# Fitting a nanobody to a nucleotidyltransferase domain protein

The surface this nanobody covers is mostly helical and rich in glutamate, with a few hydrophobic side chains among the charges and a short loop alongside. It belongs to a nucleotidyltransferase domain protein from Carboxydothermus.

Target sequence: MVPYSEKDIIEQREWLKKRQKRQEEEQKILREEALSKAQEIAEFIREKYGVKDVYLFGSLADENAFFTPISDIDIFIAGKIEGSFFKLVAECVDLAVPFQVHIVLEEDAPASLVEKVYREGKKL

Starting nanobody: QVQLVESGGGLVQAGDSLRLACAASGITISNYDMGWFRQAPGKEREYIARINKVIGYPYYADSVKGRYTISRDNAKNTAYLQMNSLKPEDTANYYCAANSKNLGSKDESYYDYWGQGTQVTVSS

Modelled complex:
Amino acid sequence: MVPYSEKDIIEQREWLKKRQKRQEEEQKILREEALSKAQEIAEFIREKYGVKDVYLFGSLADENAFFTPISDIDIFIAGKIEGSFFKLVAECVDLAVPFQVHIVLEEDAPASLVEKVYREGKKL
Amino acid sequence: QVQLVESGGGLVQAGDSLRLACAASGITISNYDMGWFRQAPGKEREYIARINKVIGYPYYADSVKGRYTISRDNAKNTAYLQMNSLKPEDTANYYCAANSKNLGSKDESYYDYWGQGTQVTVSS
């Protein structure tokens, strides 16, 4: 086993720091793209389904949470919709590509989730 | 090789209507979010409308909502902007753009291809 020199150890640490900074920037870009998609979806829901308020929750609503390529865009719809929820979900799934989306109606949500969304959710 | 060509601009009176067309070659427009932007003299380019490629849902800037209608004809590979109740404030160079990304389409940086523009002048 050949021991690393002090110069080799320093170069490896700098390489790892550079890789970490690149990964952080990629996650920031991904999060910004997901937020833009969430706004597009919210606008669609409000206009086509007659909803006043749409909220973001989950990891995308929390600036300190990781948002990864497999994370959902978590959408909470306040109040009732005009029309079919099944159709709404299908359209939002299509709009969300390449992201995954999770749609929750207030009337179907557990009370604890409703309380958390109104406390910590991000209005879109 | 990709080319977007706007047409239908001109000089009109306040209250008139115009229909702009954006003929595409080198791409199939059904694979793109198509958008319209405008730039008045001395101002930054402004988003005005887009149509989602997947579900075909139109979105509008508040400044034109209710007066403008975006549409597309996939068979003719052409996008359209119907502009009604024109105002002097609508005077601008109008640009068609195509966005291949499945991301929010208000930000002009997401559009890959741009036309050269067509001038619309609305006199009082």

Numbering runs sequentially along each chain and follows no antibody scheme. All structures and outcomes here come from computation, with none measured in an experiment.

At the start, the binder's CDR2 loop lies against the target's Glu40, Glu43, Phe44, Glu47, Asp94 and Leu95, while CDR3 reaches Glu33 and Lys37. Each round makes one or more mutations in the baseline, meaning the best design so far, and is compared with it.

## Round 1

How does the design respond to I55L + Y57R + N102G?

Prediction: It underperforms in silico. In the baseline, Ile55 rests on the target's Phe44 and Leu95, Tyr57 lies against Phe44 and hydrogen-bonds to Glu47, and Asn102 makes a backbone hydrogen bond to Lys37. The variant has no reliable pose, so its contacts are unknown and no single mutation can be blamed.

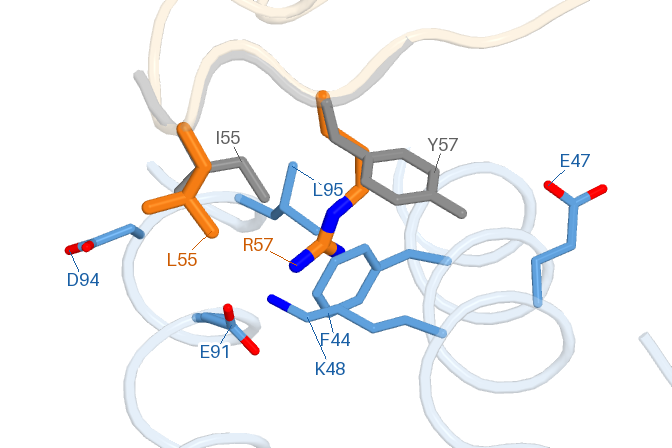
I55L and Y57R are overlaid on the baseline pose near target Phe44, Glu47 and Leu95, with old side chains gray, new ones orange and target residues blue. Each close-up shows one of several predicted models, with close polar atoms joined by dashes; the description keeps to bonds found in a majority of the models.

## Round 2

What comes of Y57R + L103I + S105T, spanning CDR2 and CDR3?

Prediction: The combination scores below the baseline. Leu103 touches the target's Glu33, while Ser105 has no steady partner. Isoleucine and threonine both branch next to the backbone, which can constrain a loop, but without a dependable pose their effects cannot be separated from the loss of Tyr57.

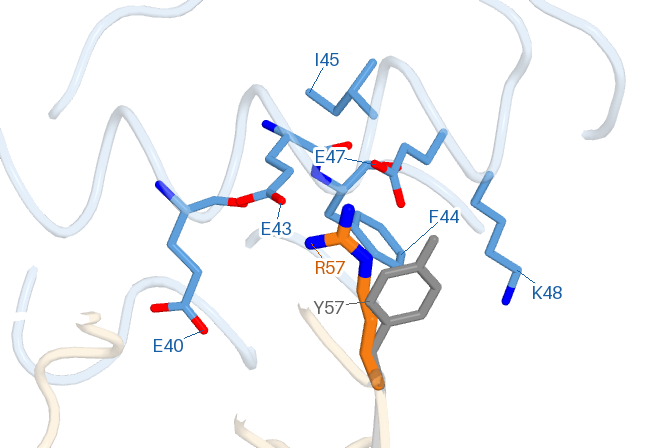
Y57R is overlaid on the baseline pose beside target Phe44 and Glu47.

## Round 3

Does N52M + Y57R + L103I help or hinder?

Prediction: It is computed to be unfavorable, and its placement is uncertain. The binder's Asn52 hydrogen-bonds to Glu40 and touches Leu95, and methionine cannot replace that polar bond. Every variant so far shares Y57R, making it a suspect.

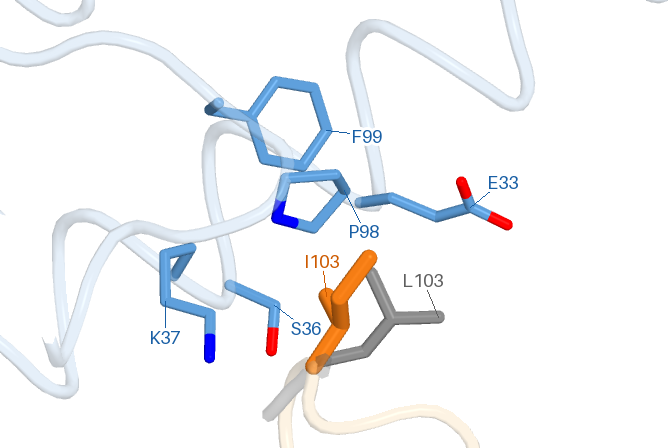
L103I is overlaid on the baseline pose near target Glu33, Lys37 and Pro98.

## Round 4

What does Y57K, a positive charge in CDR2, do on its own?

Prediction: The mutation is predicted to be damaging. Lysine looks like a natural partner for the target's Glu47, yet no convincing pose emerges. A flexible, charged chain is probably a poor substitute for a ring lying against Phe44.

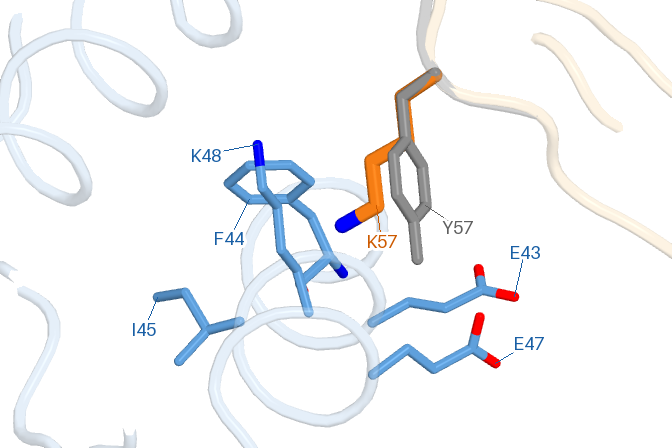
Y57K is overlaid on the baseline pose near target Glu43, Phe44 and Glu47.

## Round 5

How does CDR3 take to the rigid proline of G104P?

Prediction: It is tolerated, scoring about level with the baseline. Gly104 only grazes the target's Ser36 and Glu40, whereas proline settles against Ser36. That contact brings no evident advantage, and glycine stays.

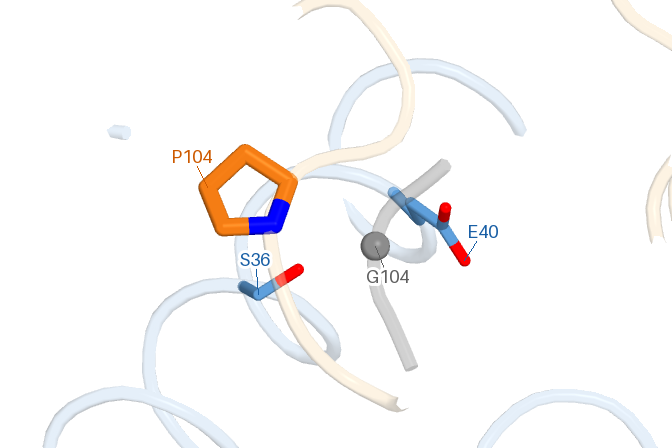
G104P is shown beside target Ser36 and Glu40.

## Round 6

What happens when Y57S + Y59W + Y110S exchanges three tyrosines?

Prediction: The variant underperforms in silico. Tyr59 lies along the target's Glu40 and Glu43, and Tyr110 in CDR3 brushes Glu33. Serine removes the ring that meets Phe44, while tryptophan demands more room at 59. Either could matter, but no trustworthy pose is available to decide.

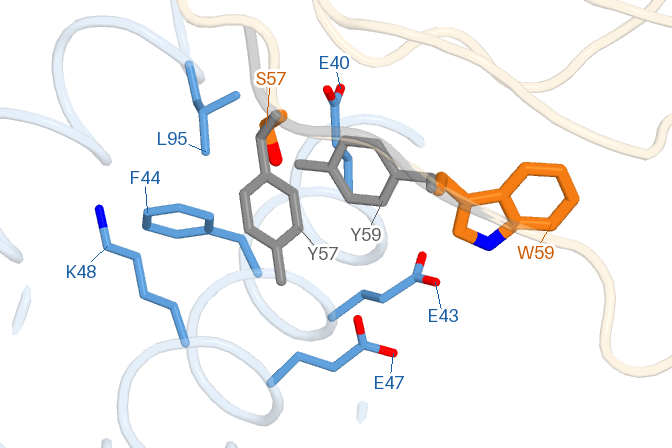
Y59W and Y57S are overlaid on the baseline pose near target Glu40, Glu43, Phe44 and Glu47.

## Round 7

How does N102D + L103I + Y110S, confined to CDR3, compare?

Prediction: It scores below the baseline, with no settled pose. Aspartate might pair with the target's Lys37, the backbone partner of Asn102, but it also brings negative charge to an acidic surface. The mutations at 103 and 110, both facing Glu33, could equally be responsible.

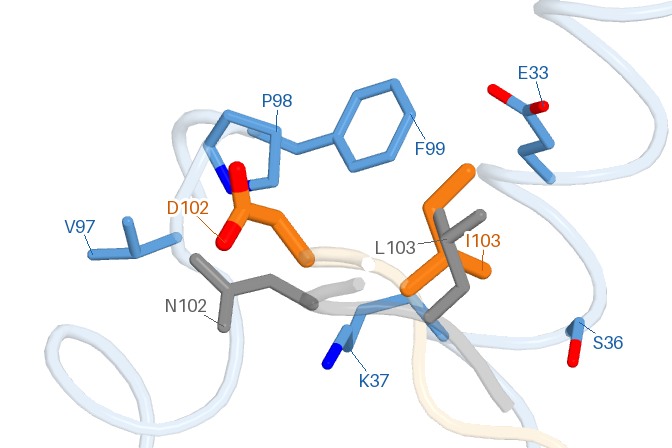
L103I and N102D are overlaid on the baseline pose near target Glu33, Lys37 and Pro98.

## Round 8

What is the effect of G104L, a larger hydrophobic side chain in CDR3?

Prediction: Leucine is computed to be unfavorable, and the binder cannot be placed with confidence. Since glycine and proline both fit, the space by the target's Ser36 and Glu40 may admit only compact residues.

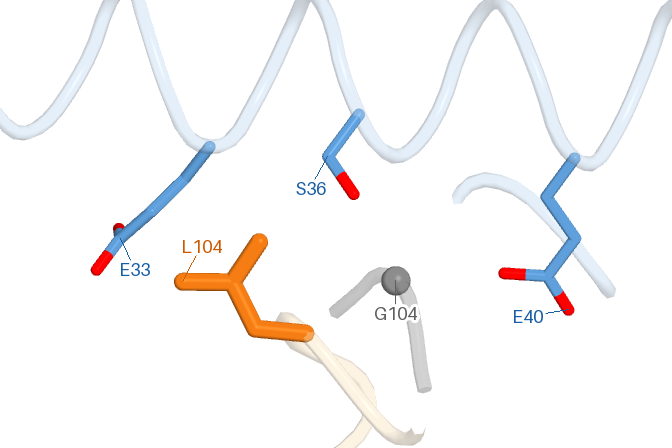
G104L is shown near target Glu33, Ser36 and Glu40.

## Round 9

Where does N102G land when made alone?

Prediction: It outperforms the baseline in silico by a wide margin and is carried forward. The backbone hydrogen bond to the target's Lys37 survives, since it needs no side chain. Elsewhere, the binder's Arg50 gains a salt bridge to Glu40, Ser105 a hydrogen bond to Glu40, and Tyr110 a hydrogen bond to Glu33.

Glycine's small size and backbone freedom probably let CDR3 seat more closely. Its companions apparently masked this benefit in round 1.

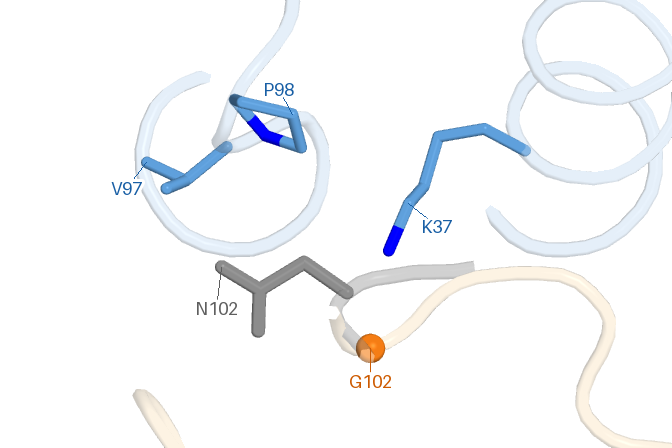
N102G is shown with target Lys37, Val97 and Pro98.

## Round 10

Next door, what follows from L103H?

Prediction: The variant scores far below the new baseline. Leu103 now nestles against the target's Glu33, Pro98 and Phe99. Histidine keeps Glu33 and Pro98 but loses Phe99, suggesting that a flat, polar ring fits this partly hydrophobic spot less well.

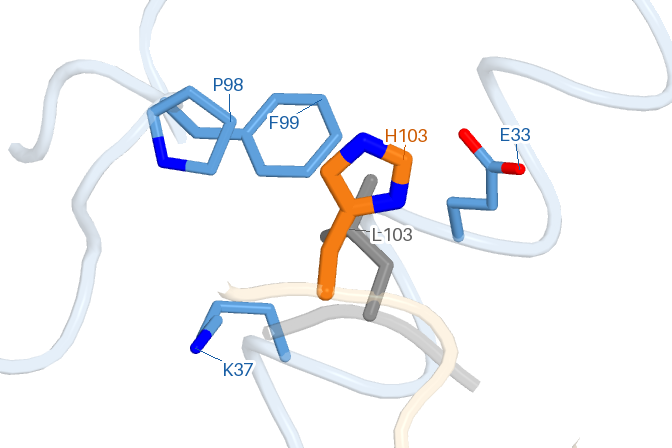
L103H is shown among target Glu33, Lys37, Pro98 and Phe99.

## Round 11

How does the design fare with N52S + Y57H + Y110W?

Prediction: The set is predicted to be severely damaging and yields no credible pose. Serine shortens the side chain touching the target's Leu95, histidine puts a more polar ring by Phe44, and tryptophan lacks the hydroxyl that Tyr110 can offer Glu33. Their separate costs are unknown.

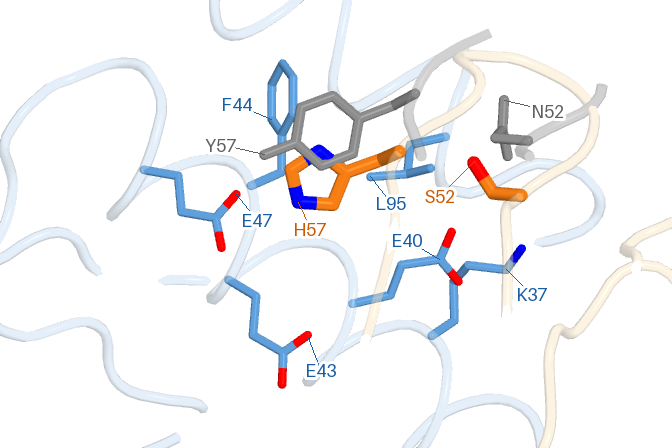
Y57H and N52S are shown near target Glu40, Phe44, Glu47 and Leu95.

## Round 12

What changes when I55F makes a hydrophobic CDR2 residue aromatic?

Prediction: The variant underperforms badly in silico. Ile55 fits against the target's Phe44, Asp94 and Leu95, while the phenylalanine version finds no reliable placement. The ring may be too large or rigid for that space.

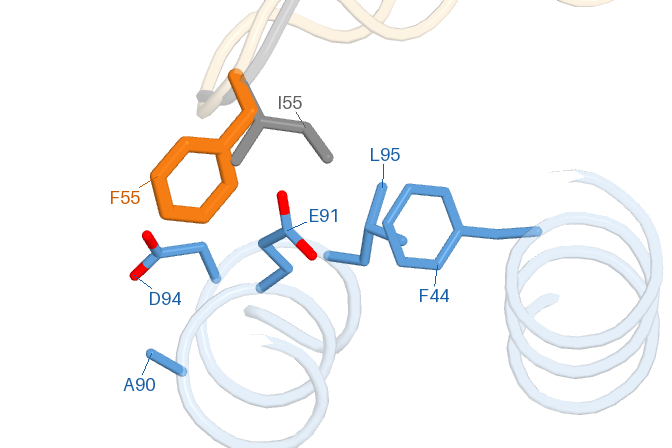
I55F is overlaid on the baseline pose near target Phe44, Asp94 and Leu95.

## Round 13

What does removing one hydroxyl group with Y57F do?

Prediction: It is computed to be favorable and becomes the baseline. The hydrogen bond to the target's Glu47 disappears, but the ring lies against both Phe44 and Glu47. Nearby, the binder's Ile55 loses touch with Asp94.

Considering the charged and polar replacements tried earlier, this position seems to need a nonpolar aromatic face. An exposed hydrogen bond may add little when water can supply the same.

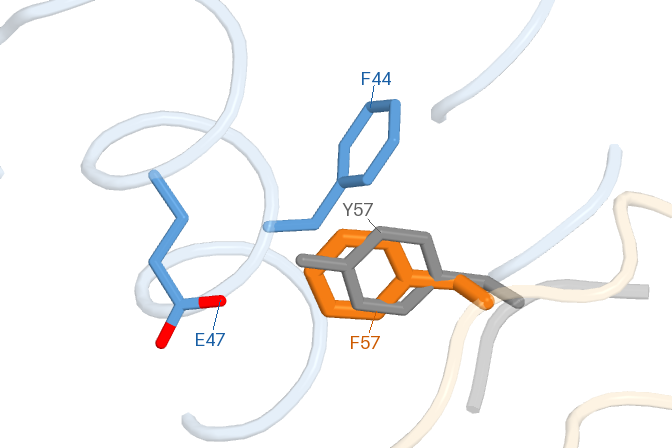
Y57F is shown beside target Phe44 and Glu47.

## Round 14

What about Y59N, which trades a CDR2 ring for an amide?

Prediction: It scores far below the baseline. Tyr59 covers the target's Glu40 and Glu43 and hydrogen-bonds to the Glu40 backbone. The variant's pose is unresolved, but asparagine is probably too small to cover the same stretch of helix.

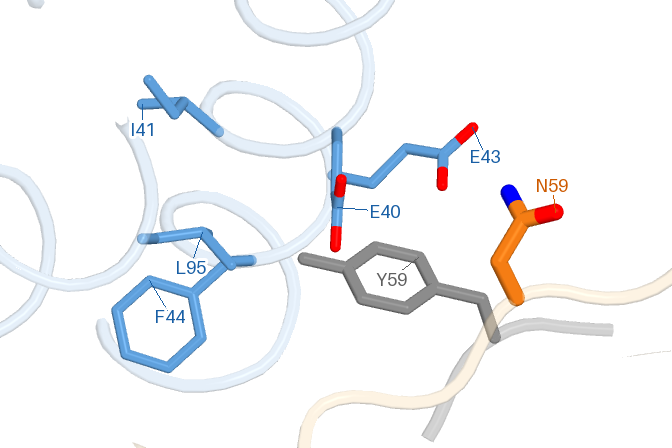
Y59N is shown near target Glu40, Glu43 and Leu95.

## Round 15

How does N31T + R50K + Y59F compare?

Prediction: The trio is predicted to be advantageous, and all three mutations are kept. Phe59 gives up the hydrogen bond to the target's Glu40 backbone, retains contact with Glu40 and Glu43, and adds Leu95. Lys50 preserves the salt bridge to Glu40, though it sits near the like-charged Lys37. Position 31 in CDR1 has no steady contact before or after.

Extra hydrophobic contact is a plausible explanation, but none of these mutations is tested alone.

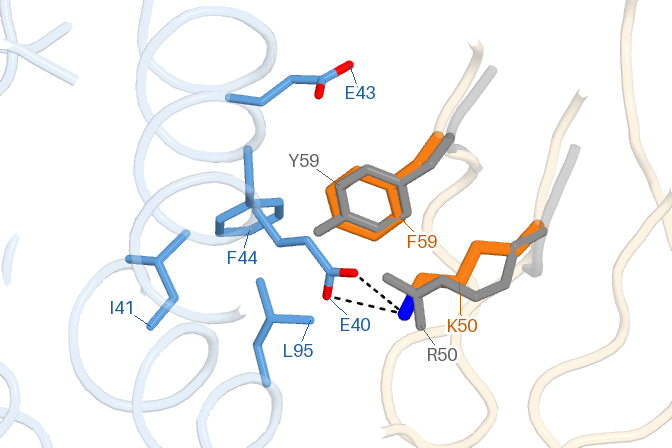
Y59F and R50K are shown with target Glu40, Glu43, Phe44 and Leu95.

## Round 16

What is the result of V54H in CDR2?

Prediction: It is computed to be strongly unfavorable. Histidine touches the target's Asp94 just as valine does, while the binder's Leu103 shifts from Lys37 to Phe99. These contacts do not explain so large a drop.

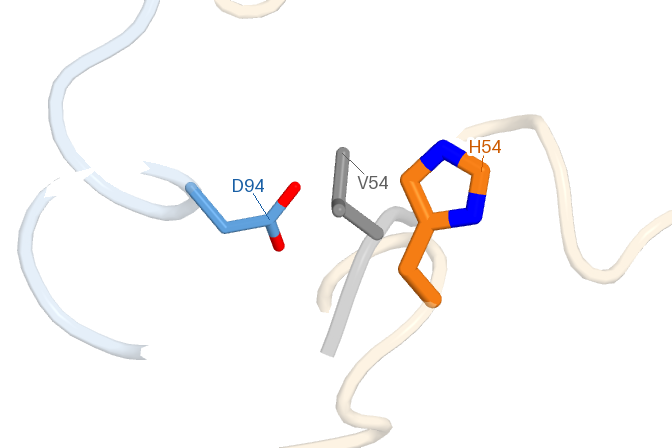
V54H is shown next to target Asp94.

## Round 17

What happens when T31N + F59Y + G102N restores three starting residues?

Prediction: The variant falls far below the baseline in silico. Tyr59 regains its bond to the target's Glu40 backbone but loses Leu95. Asn102 keeps its backbone bond and adds hydrogen bonds to Lys37 and the Val97 backbone, while Asn31 remains without a steady partner. Leu103 again trades Lys37 for Phe99, and Lys50 no longer sits near Lys37.

Extra hydrogen bonds thus do not guarantee a better prediction. Round 9 points to the loss of glycine as a likely contributor.

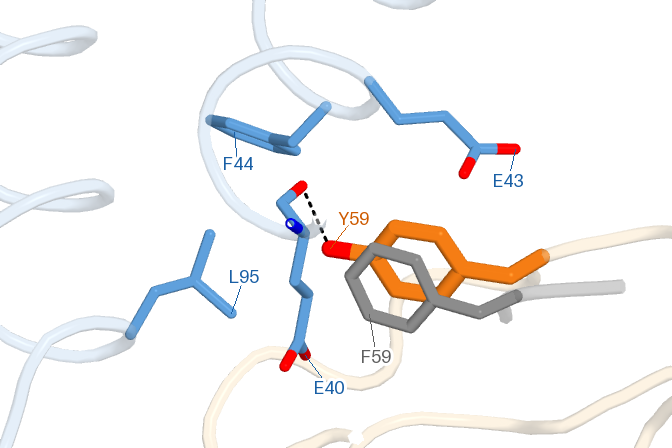
F59Y is shown among target Glu40, Glu43, Phe44 and Leu95.

## Round 18

How does the small side chain of G102S fare?

Prediction: Serine underperforms glycine in silico. The backbone bond to the target's Lys37 persists, and the binder's Lys50 is no longer close to that like charge, so the contacts show no obvious penalty. As with asparagine, a side chain here may restrict how the loop settles.

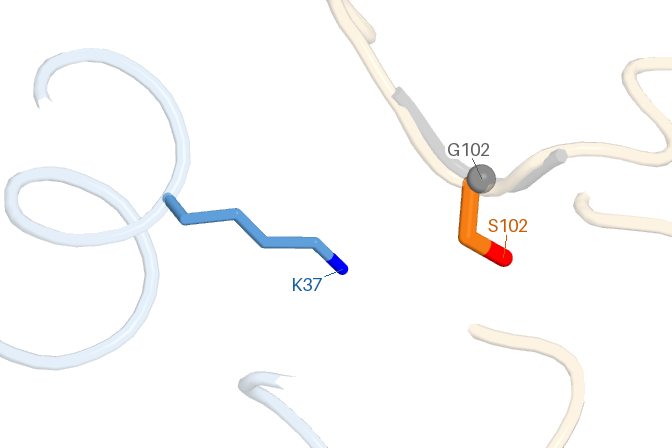
G102S is shown beside target Lys37.

## What this target wants

The best design is the one from round 15, carrying N31T + R50K + Y57F + Y59F + N102G. It scores far above the start and has a confidently modelled interface.

Final nanobody: QVQLVESGGGLVQAGDSLRLACAASGITISTYDMGWFRQAPGKEREYIAKINKVIGFPFYADSVKGRYTISRDNAKNTAYLQMNSLKPEDTANYYCAANSKGLGSKDESYYDYWGQGTQVTVSS

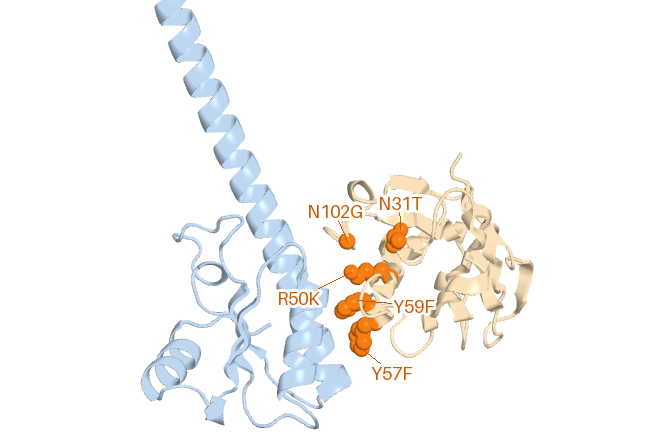
The final complex shows the target in pale blue and the binder in pale orange, with side chains that differ from the start as orange spheres.

Despite the target's acidity, the predictions favor a largely nonpolar CDR2 over its Phe44 and Leu95. That means phenylalanine at binder position 57, an aromatic ring at 59 (phenylalanine in the best design), isoleucine at 55, and valine at 54 against Asp94. Asn52 also touches Leu95.

In CDR3, they favor glycine at 102, bonding to Lys37 through the backbone, leucine at 103 against Glu33, Lys37 and Pro98, and a compact residue at 104. Polar contacts complete the modelled interface: the binder's Lys50 and Ser105 engage Glu40, Tyr110 bonds to Glu33, and framework Lys65 pairs with Glu43 and Glu47.

The predictions argue against positive charge at 57, a small polar residue at 59, extra bulk at 55 or 104, histidine at 54 or 103, and even a small side chain at 102. On this surface, they tend to reward close fit over additional hydrogen bonds.